The target is an endonuclease from the Parcubacteria group.

Target sequence: MAVIGGKATSPKAARGVSGIRKDIDDETCFYSRWEANIARVFNFERIAWVHQPQRFSLGSHTYTPDFFLPDRGVYVEVKNYWNAYSLERDTKFRALYPNIPLRVISKKEYMKLQSLYAKDIKNWEYINSDWPESV

Starting nanobody, numbered sequentially along the chain: QVQLVESGGGLVQAGGSLRLSCAASGFTVAGNFFAWYRQAPGKEREWVAAINFDDSRKKYADSVKGRFTISRDNAKNTVYLQMNSLKPEDTAVYYCYVVQGKPYWGQGTQVTVSA

The structures and binding effects described here may be plausible, but all were computed and none was measured.

## Step 1

F33Y/R57K, in the binder's CDR1 and CDR2, was predicted to be very harmful, and the starting design was kept. F33 had packed against target V50, P53, Q54 and F68, while R57 lay against target T28 and H51. The variant could not be placed reliably. A hydroxyl may suit that largely nonpolar patch poorly, but lysine could also have been responsible.

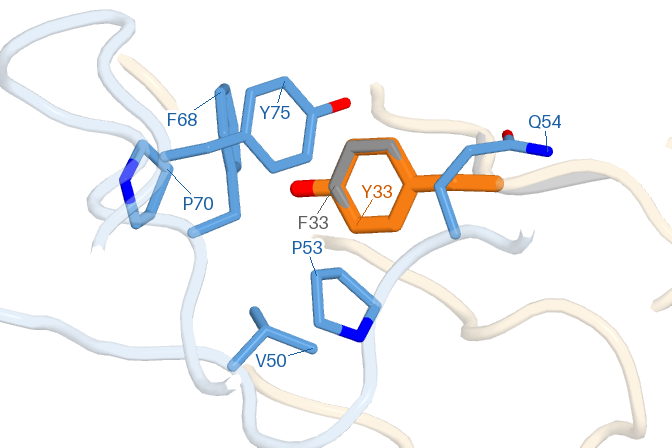
F33Y laid onto the earlier pose near target V50, P53, Q54 and F68, with the old side chain gray, the new one orange and target residues blue. In every panel, a dashed line is a polar contact in that particular model; the text counts only contacts that most of the models share.

## Step 2

A50G/Y97N was expected to reduce affinity sharply and was dropped. Binder A50 in CDR2 had grazed target V50, and binder Y97 in CDR3 had grazed target F68. Neither smaller replacement kept a steady contact. Such light contacts hardly explain so large an effect, though the original side chains may also have supported the nanobody's own shape.

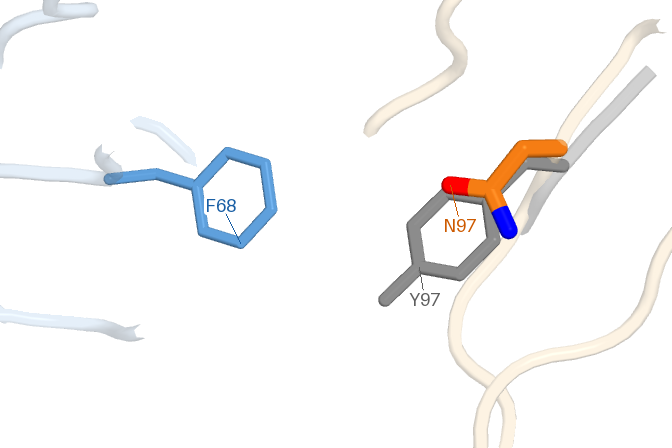
Binder Y97N beside target F68.

## Step 3

The prediction for G31L/F33V/F53L/R57S, spanning CDR1 and CDR2, was a large loss of affinity, so it was discarded. Binder G31 had only brushed target Q54, but F53 had packed along target Q52, Q54 and R55 and formed a backbone hydrogen bond with target P53. No dependable pose emerged. Shrinking residues 33, 53 and 57 together probably removed too much contact surface.

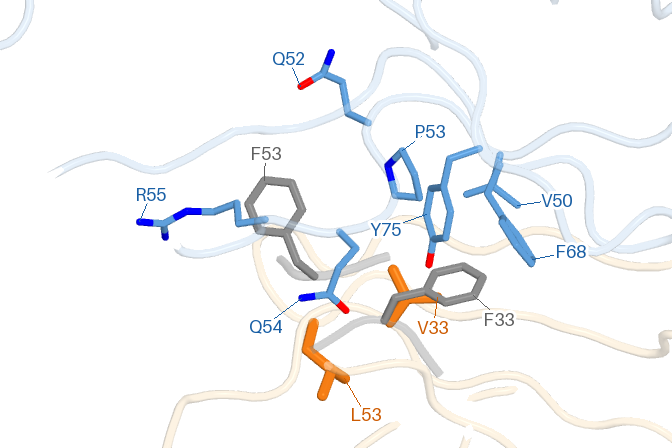
F33V and F53L laid onto the earlier pose, near target V50, Q52 to R55 and F68.

## Step 4

F53W/R57Q, both in CDR2, was predicted to be harmless but no improvement, leaving the starting design in place. W53 kept the backbone bond to target P53 and packed along P53 to R55. Q57 hydrogen-bonded to target T28 and still lay against H51, while binder K59 gained a salt bridge to target D25. A positive charge at 57 thus appeared dispensable.

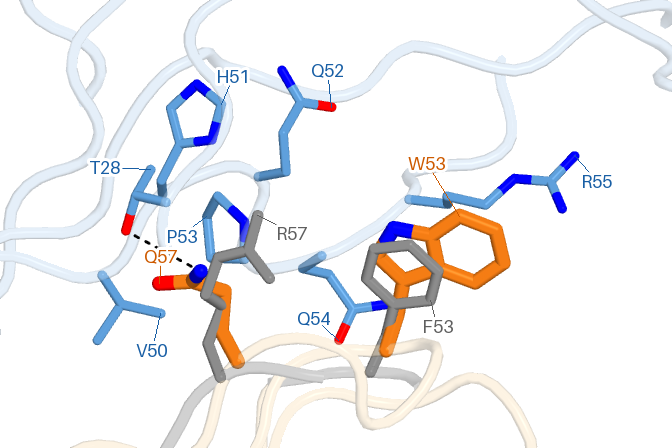
F53W and R57Q with target T28 and H51 to R55.

## Step 5

N52E/R57H in CDR2, together with Y97F in CDR3, was expected to reduce affinity greatly and was rejected. Binder N52 had hydrogen-bonded to the backbone of target Q52 and rested on P53. The variant had no trustworthy pose. Glutamate is longer, charged and normally unable to donate a hydrogen bond, which might have mattered, although its effect was not isolated.

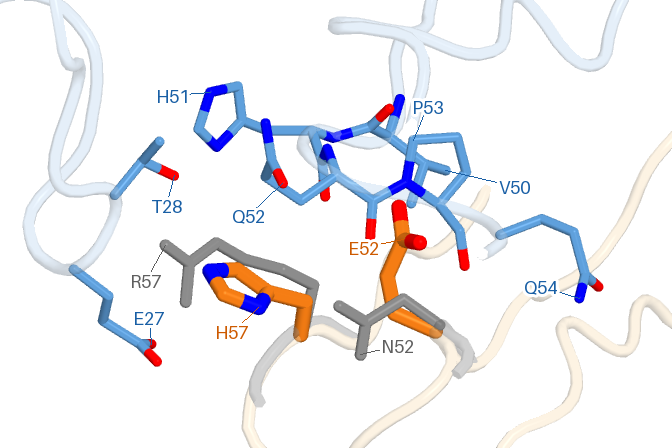
N52E and R57H laid onto the earlier pose, near target T28 and V50 to P53.

## Step 6

F33L/F53Y was expected to enhance affinity and became the best design so far. In CDR1, L33 no longer packed on target V50 but kept P53, Q54 and F68, along with the backbone hydrogen bond to Q54. In CDR2, Y53 reproduced the contacts of phenylalanine. Leucine may fit the nonpolar patch more comfortably, and tyrosine may suit its polar neighbors, but the contacts did not reveal the source of the gain.

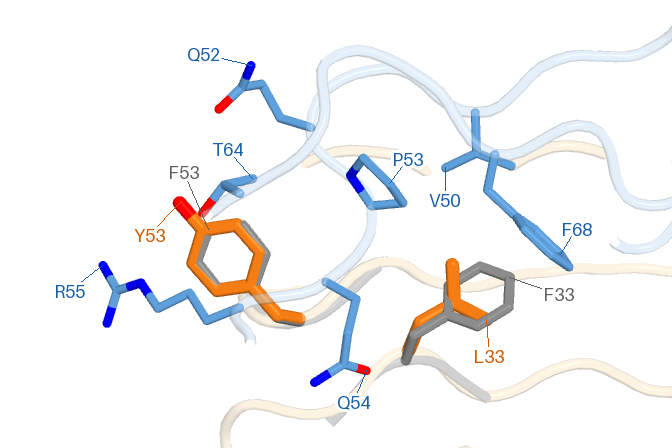
F33L and F53Y among target V50, Q52 to R55 and F68.

## Step 7

G31L/A50F/N52L was predicted to do great harm and was not kept. In the best design so far, the backbone of G31 in CDR1 hydrogen-bonded to target Q54. In CDR2, A50 sat lightly on target V50, and N52 bonded to the target backbone. The variant's placement was uncertain. Larger nonpolar side chains may have crowded the interface, and leucine could not supply asparagine's hydrogen bond.

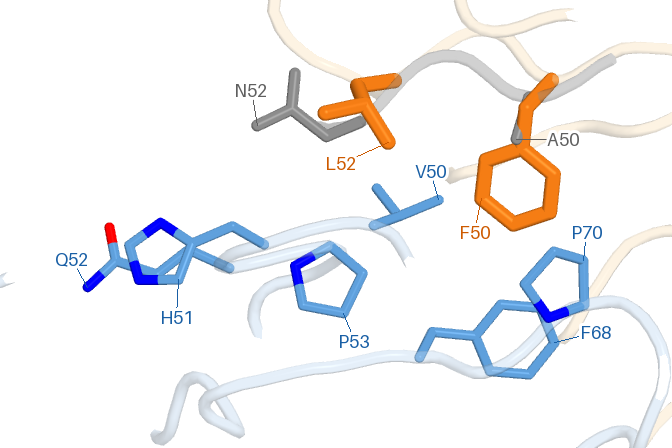
A50F and N52L near target V50 to P53, F68 and P70.

## Step 8

With G31I/Y53T, affinity was expected to fall steeply, and the pair was set aside. I31 in CDR1 lost glycine's backbone bond to target Q54, and binder L33 lost its bond to that residue too. T53 in CDR2 held the backbone bond to target P53 but packed only on Q54, giving up Q52 and R55. Threonine seemed too short to cover this stretch, and isoleucine may have disturbed CDR1.

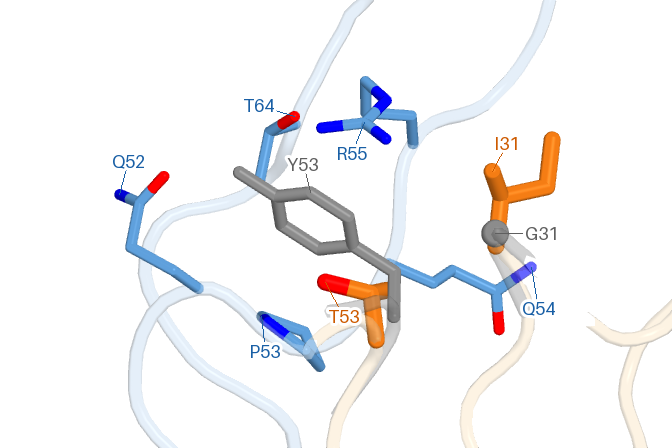
G31I and Y53T along target Q52 to R55.

## Step 9

G31N/L33A/Y53W/R57K, in CDR1 and CDR2, was also predicted to be very harmful and was abandoned. Binder L33 had covered target P53, Q54 and F68, and R57 had hydrogen-bonded to target H51. No convincing pose was found. Tryptophan at 53 had been tolerated in step 4, so suspicion fell more on the other mutations, especially an alanine too small to replace leucine's packing.

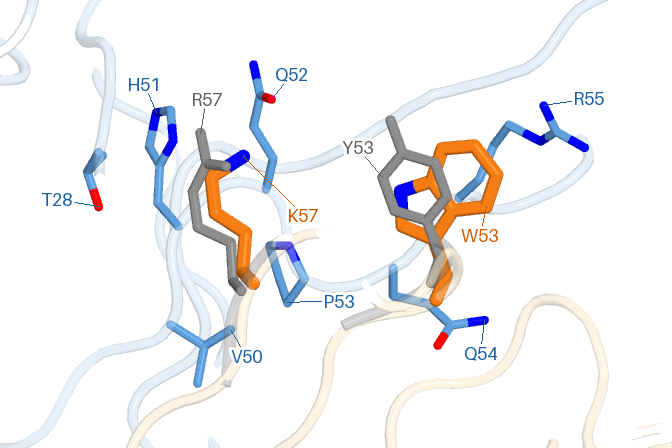
Y53W and R57K near target T28 and H51 to R55.

## Step 10

G31N/R57N/G101N was predicted to be helpful, and all three mutations joined the best design so far. In CDR2, N57 hydrogen-bonded to target T28 and the backbone of H51. Binder N52 also gained a bond to that backbone, Y53 added packing on target P53, and K59 traded its bond to target W49 for a salt bridge with D25.

N31 in CDR1 lost glycine's bond to target Q54, while N101 in CDR3 still only skimmed target Y97 and I100. The richer polar network around CDR2 offered a likely explanation, though no single mutation could be credited.

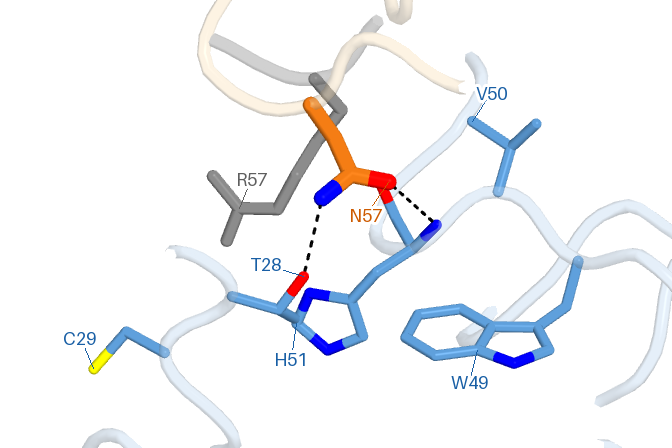
R57N beside target T28, W49, V50 and H51.

## Step 11

A large drop in affinity was predicted for N32G/L33P/Y53F/N57K, which was not adopted. In CDR1, G32 lost asparagine's hydrogen bond to target Q54. P33, which has no backbone NH, lost both leucine's bond to Q54 and its packing on target F68. In CDR2, F53 kept most of tyrosine's contacts, but K57 exchanged the bonds to target T28 and H51 for one to Q52. New contacts from binder V99 to target Q54 and Y75 apparently could not compensate.

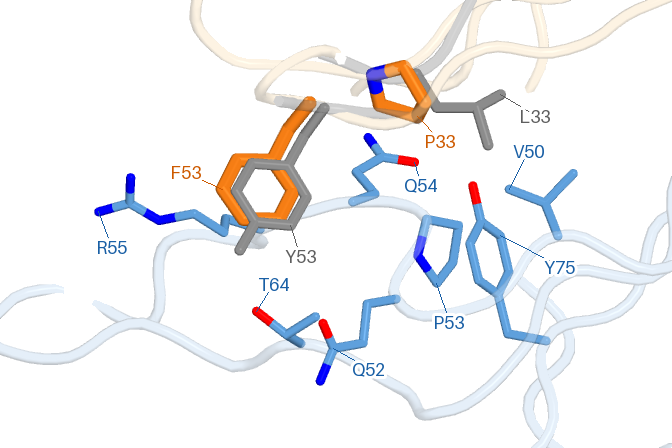
L33P and Y53F near target V50, Q52 to R55 and Y75.

## Step 12

N32K/L33F/N57K/N101S was expected to reduce affinity, though less severely, and was left behind. In CDR1, K32 lost the hydrogen bond to target Q54, and F33 packed broadly but lacked leucine's backbone bond. K57 in CDR2 lay on target H51 without asparagine's hydrogen bonds, and binder N52 again lost its bond to H51. S101 in CDR3 remained peripheral. The thinner polar network plausibly outweighed the extra ring packing.

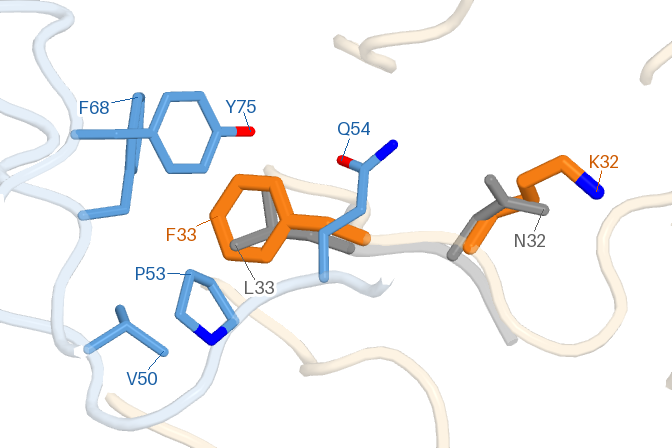
N32K and L33F near target V50, P53, Q54 and F68.

## Step 13

Y53R/Q100N was predicted to leave affinity about the same, so the step 10 design stayed. R53 in CDR2 kept the backbone bond to target P53, hydrogen-bonded to Q52 and reached T64, but brought its positive charge close to target R55. These effects may have cancelled. N100 in CDR3, like glutamine, only brushed target F56, Y97 and I100.

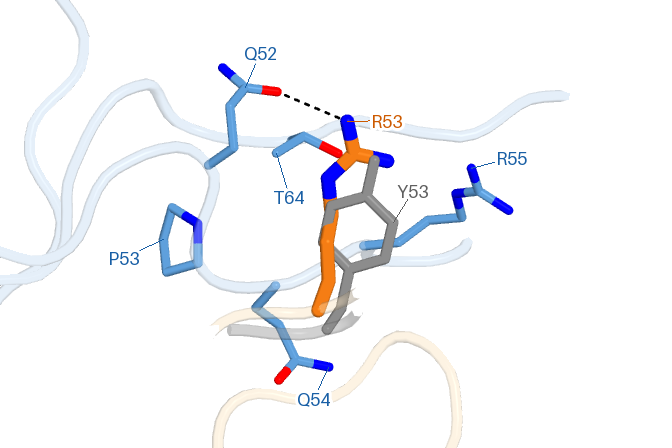
Y53R with target Q52 to R55 and T64.

## Step 14

N32H/Y97K came out as neutral in the predictions and was not carried forward. H32 in CDR1 gave up the hydrogen bond to target Q54, and K97 in CDR3 only grazed target F68, where tyrosine had packed. Neither original interaction therefore seemed essential.

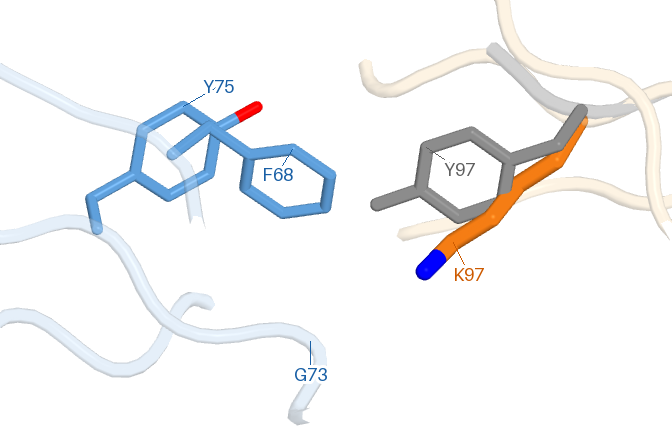
Binder Y97K near target F68, G73 and Y75.

## Step 15

T28S/V29I/N32Y/Q100L was expected to enhance affinity and became the best design so far. Binder positions 28 and 29 in CDR1 made no steady target contact before or after. Y32 replaced the hydrogen bond to target Q54 with light contact along P53 to R55, and L100 in CDR3 stayed peripheral.

Binder N31 now packed on target R55 and paired with its backbone, and N57 added packing on target V50, while L33 lost its bond to Q54. The benefit may have been indirect, perhaps from CDR1 settling differently.

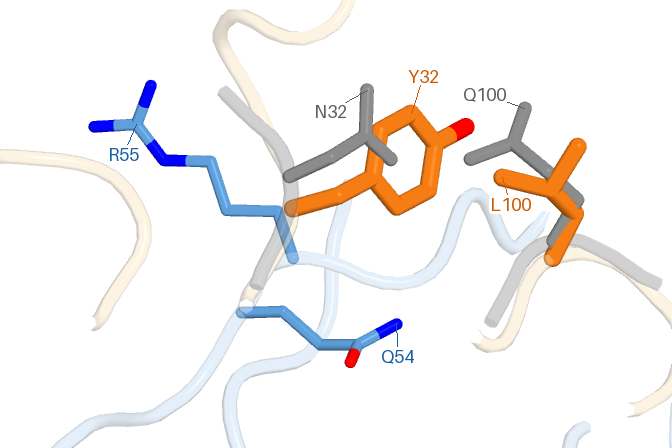
N32Y and Q100L near target Q54 and R55.

## Step 16

Y32E/L33T in CDR1 with Y97F/K102V in CDR3 was predicted to be highly harmful and was rejected. Binder L33 had packed on target V50, P53 and F68, and binder Y97 on F68, whereas Y32 and K102 touched the target only lightly. The variant had no reliable pose. Placing a short, polar threonine on the nonpolar patch was one plausible cause.

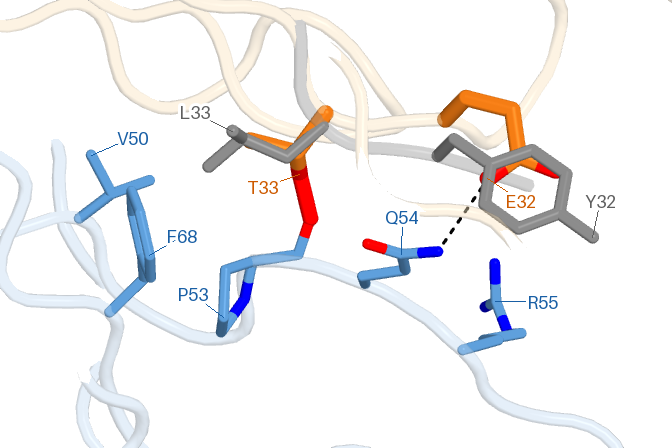
Y32E and L33T near target V50, P53 to R55 and F68.

## Step 17

N31F/N52E was expected to reduce affinity greatly and was not retained. N31 in CDR1 had paired with the backbone of target R55, and N52 in CDR2 had bonded to the backbone of target H51 and Q52. The variant could not be positioned with confidence. Both mutations echoed earlier predicted losses, suggesting little tolerance for nonpolar bulk at 31 or glutamate at 52.

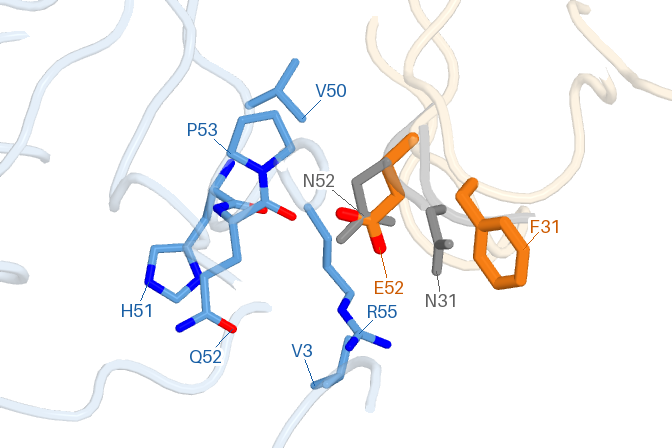
N31F and N52E near target V50 to P53 and R55.

## What the predictions favor

The best design overall came from step 15 and carried T28S/V29I/G31N/N32Y/F33L/F53Y/R57N/Q100L/G101N. It had a confidently modelled interface and was predicted to bind far better than the starting nanobody.

Final sequence: QVQLVESGGGLVQAGGSLRLSCAASGFSIANYLFAWYRQAPGKEREWVAAINYDDSNKKYADSVKGRFTISRDNAKNTVYLQMNSLKPEDTAVYYCYVVLNKPYWGQGTQVTVSA

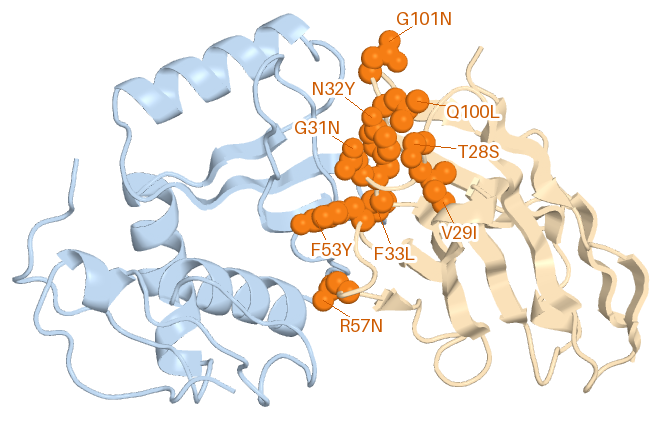
The final complex, with the target pale blue, the binder pale orange and side chains that differ from the start as orange spheres.

The predictions favored a binder that followed target W49 to R55, hydrogen-bonding to its backbone and covering the nonpolar patch of V50, P53 and F68. Binder position 33 suited leucine, with phenylalanine also workable. Position 53 suited a large side chain, with tyrosine in the best design and phenylalanine, tryptophan or arginine tolerated. Asparagine was favored at 31, 52 and 57, although the bond at 31 came from its backbone.

Unchanged binder residues completed the interface. K59 formed a salt bridge with target D25, framework Y37 and W47 packed on target P70, Y97 lay on target F68, and V99 met target Q54 and I100.

The predictions argued against small side chains, proline or tyrosine at binder position 33, nonpolar bulk at 31, replacing A50 or N52, leucine or threonine at 53, and lysine at 57. Because mutations always came in groups, these preferences were inferred from patterns across variants.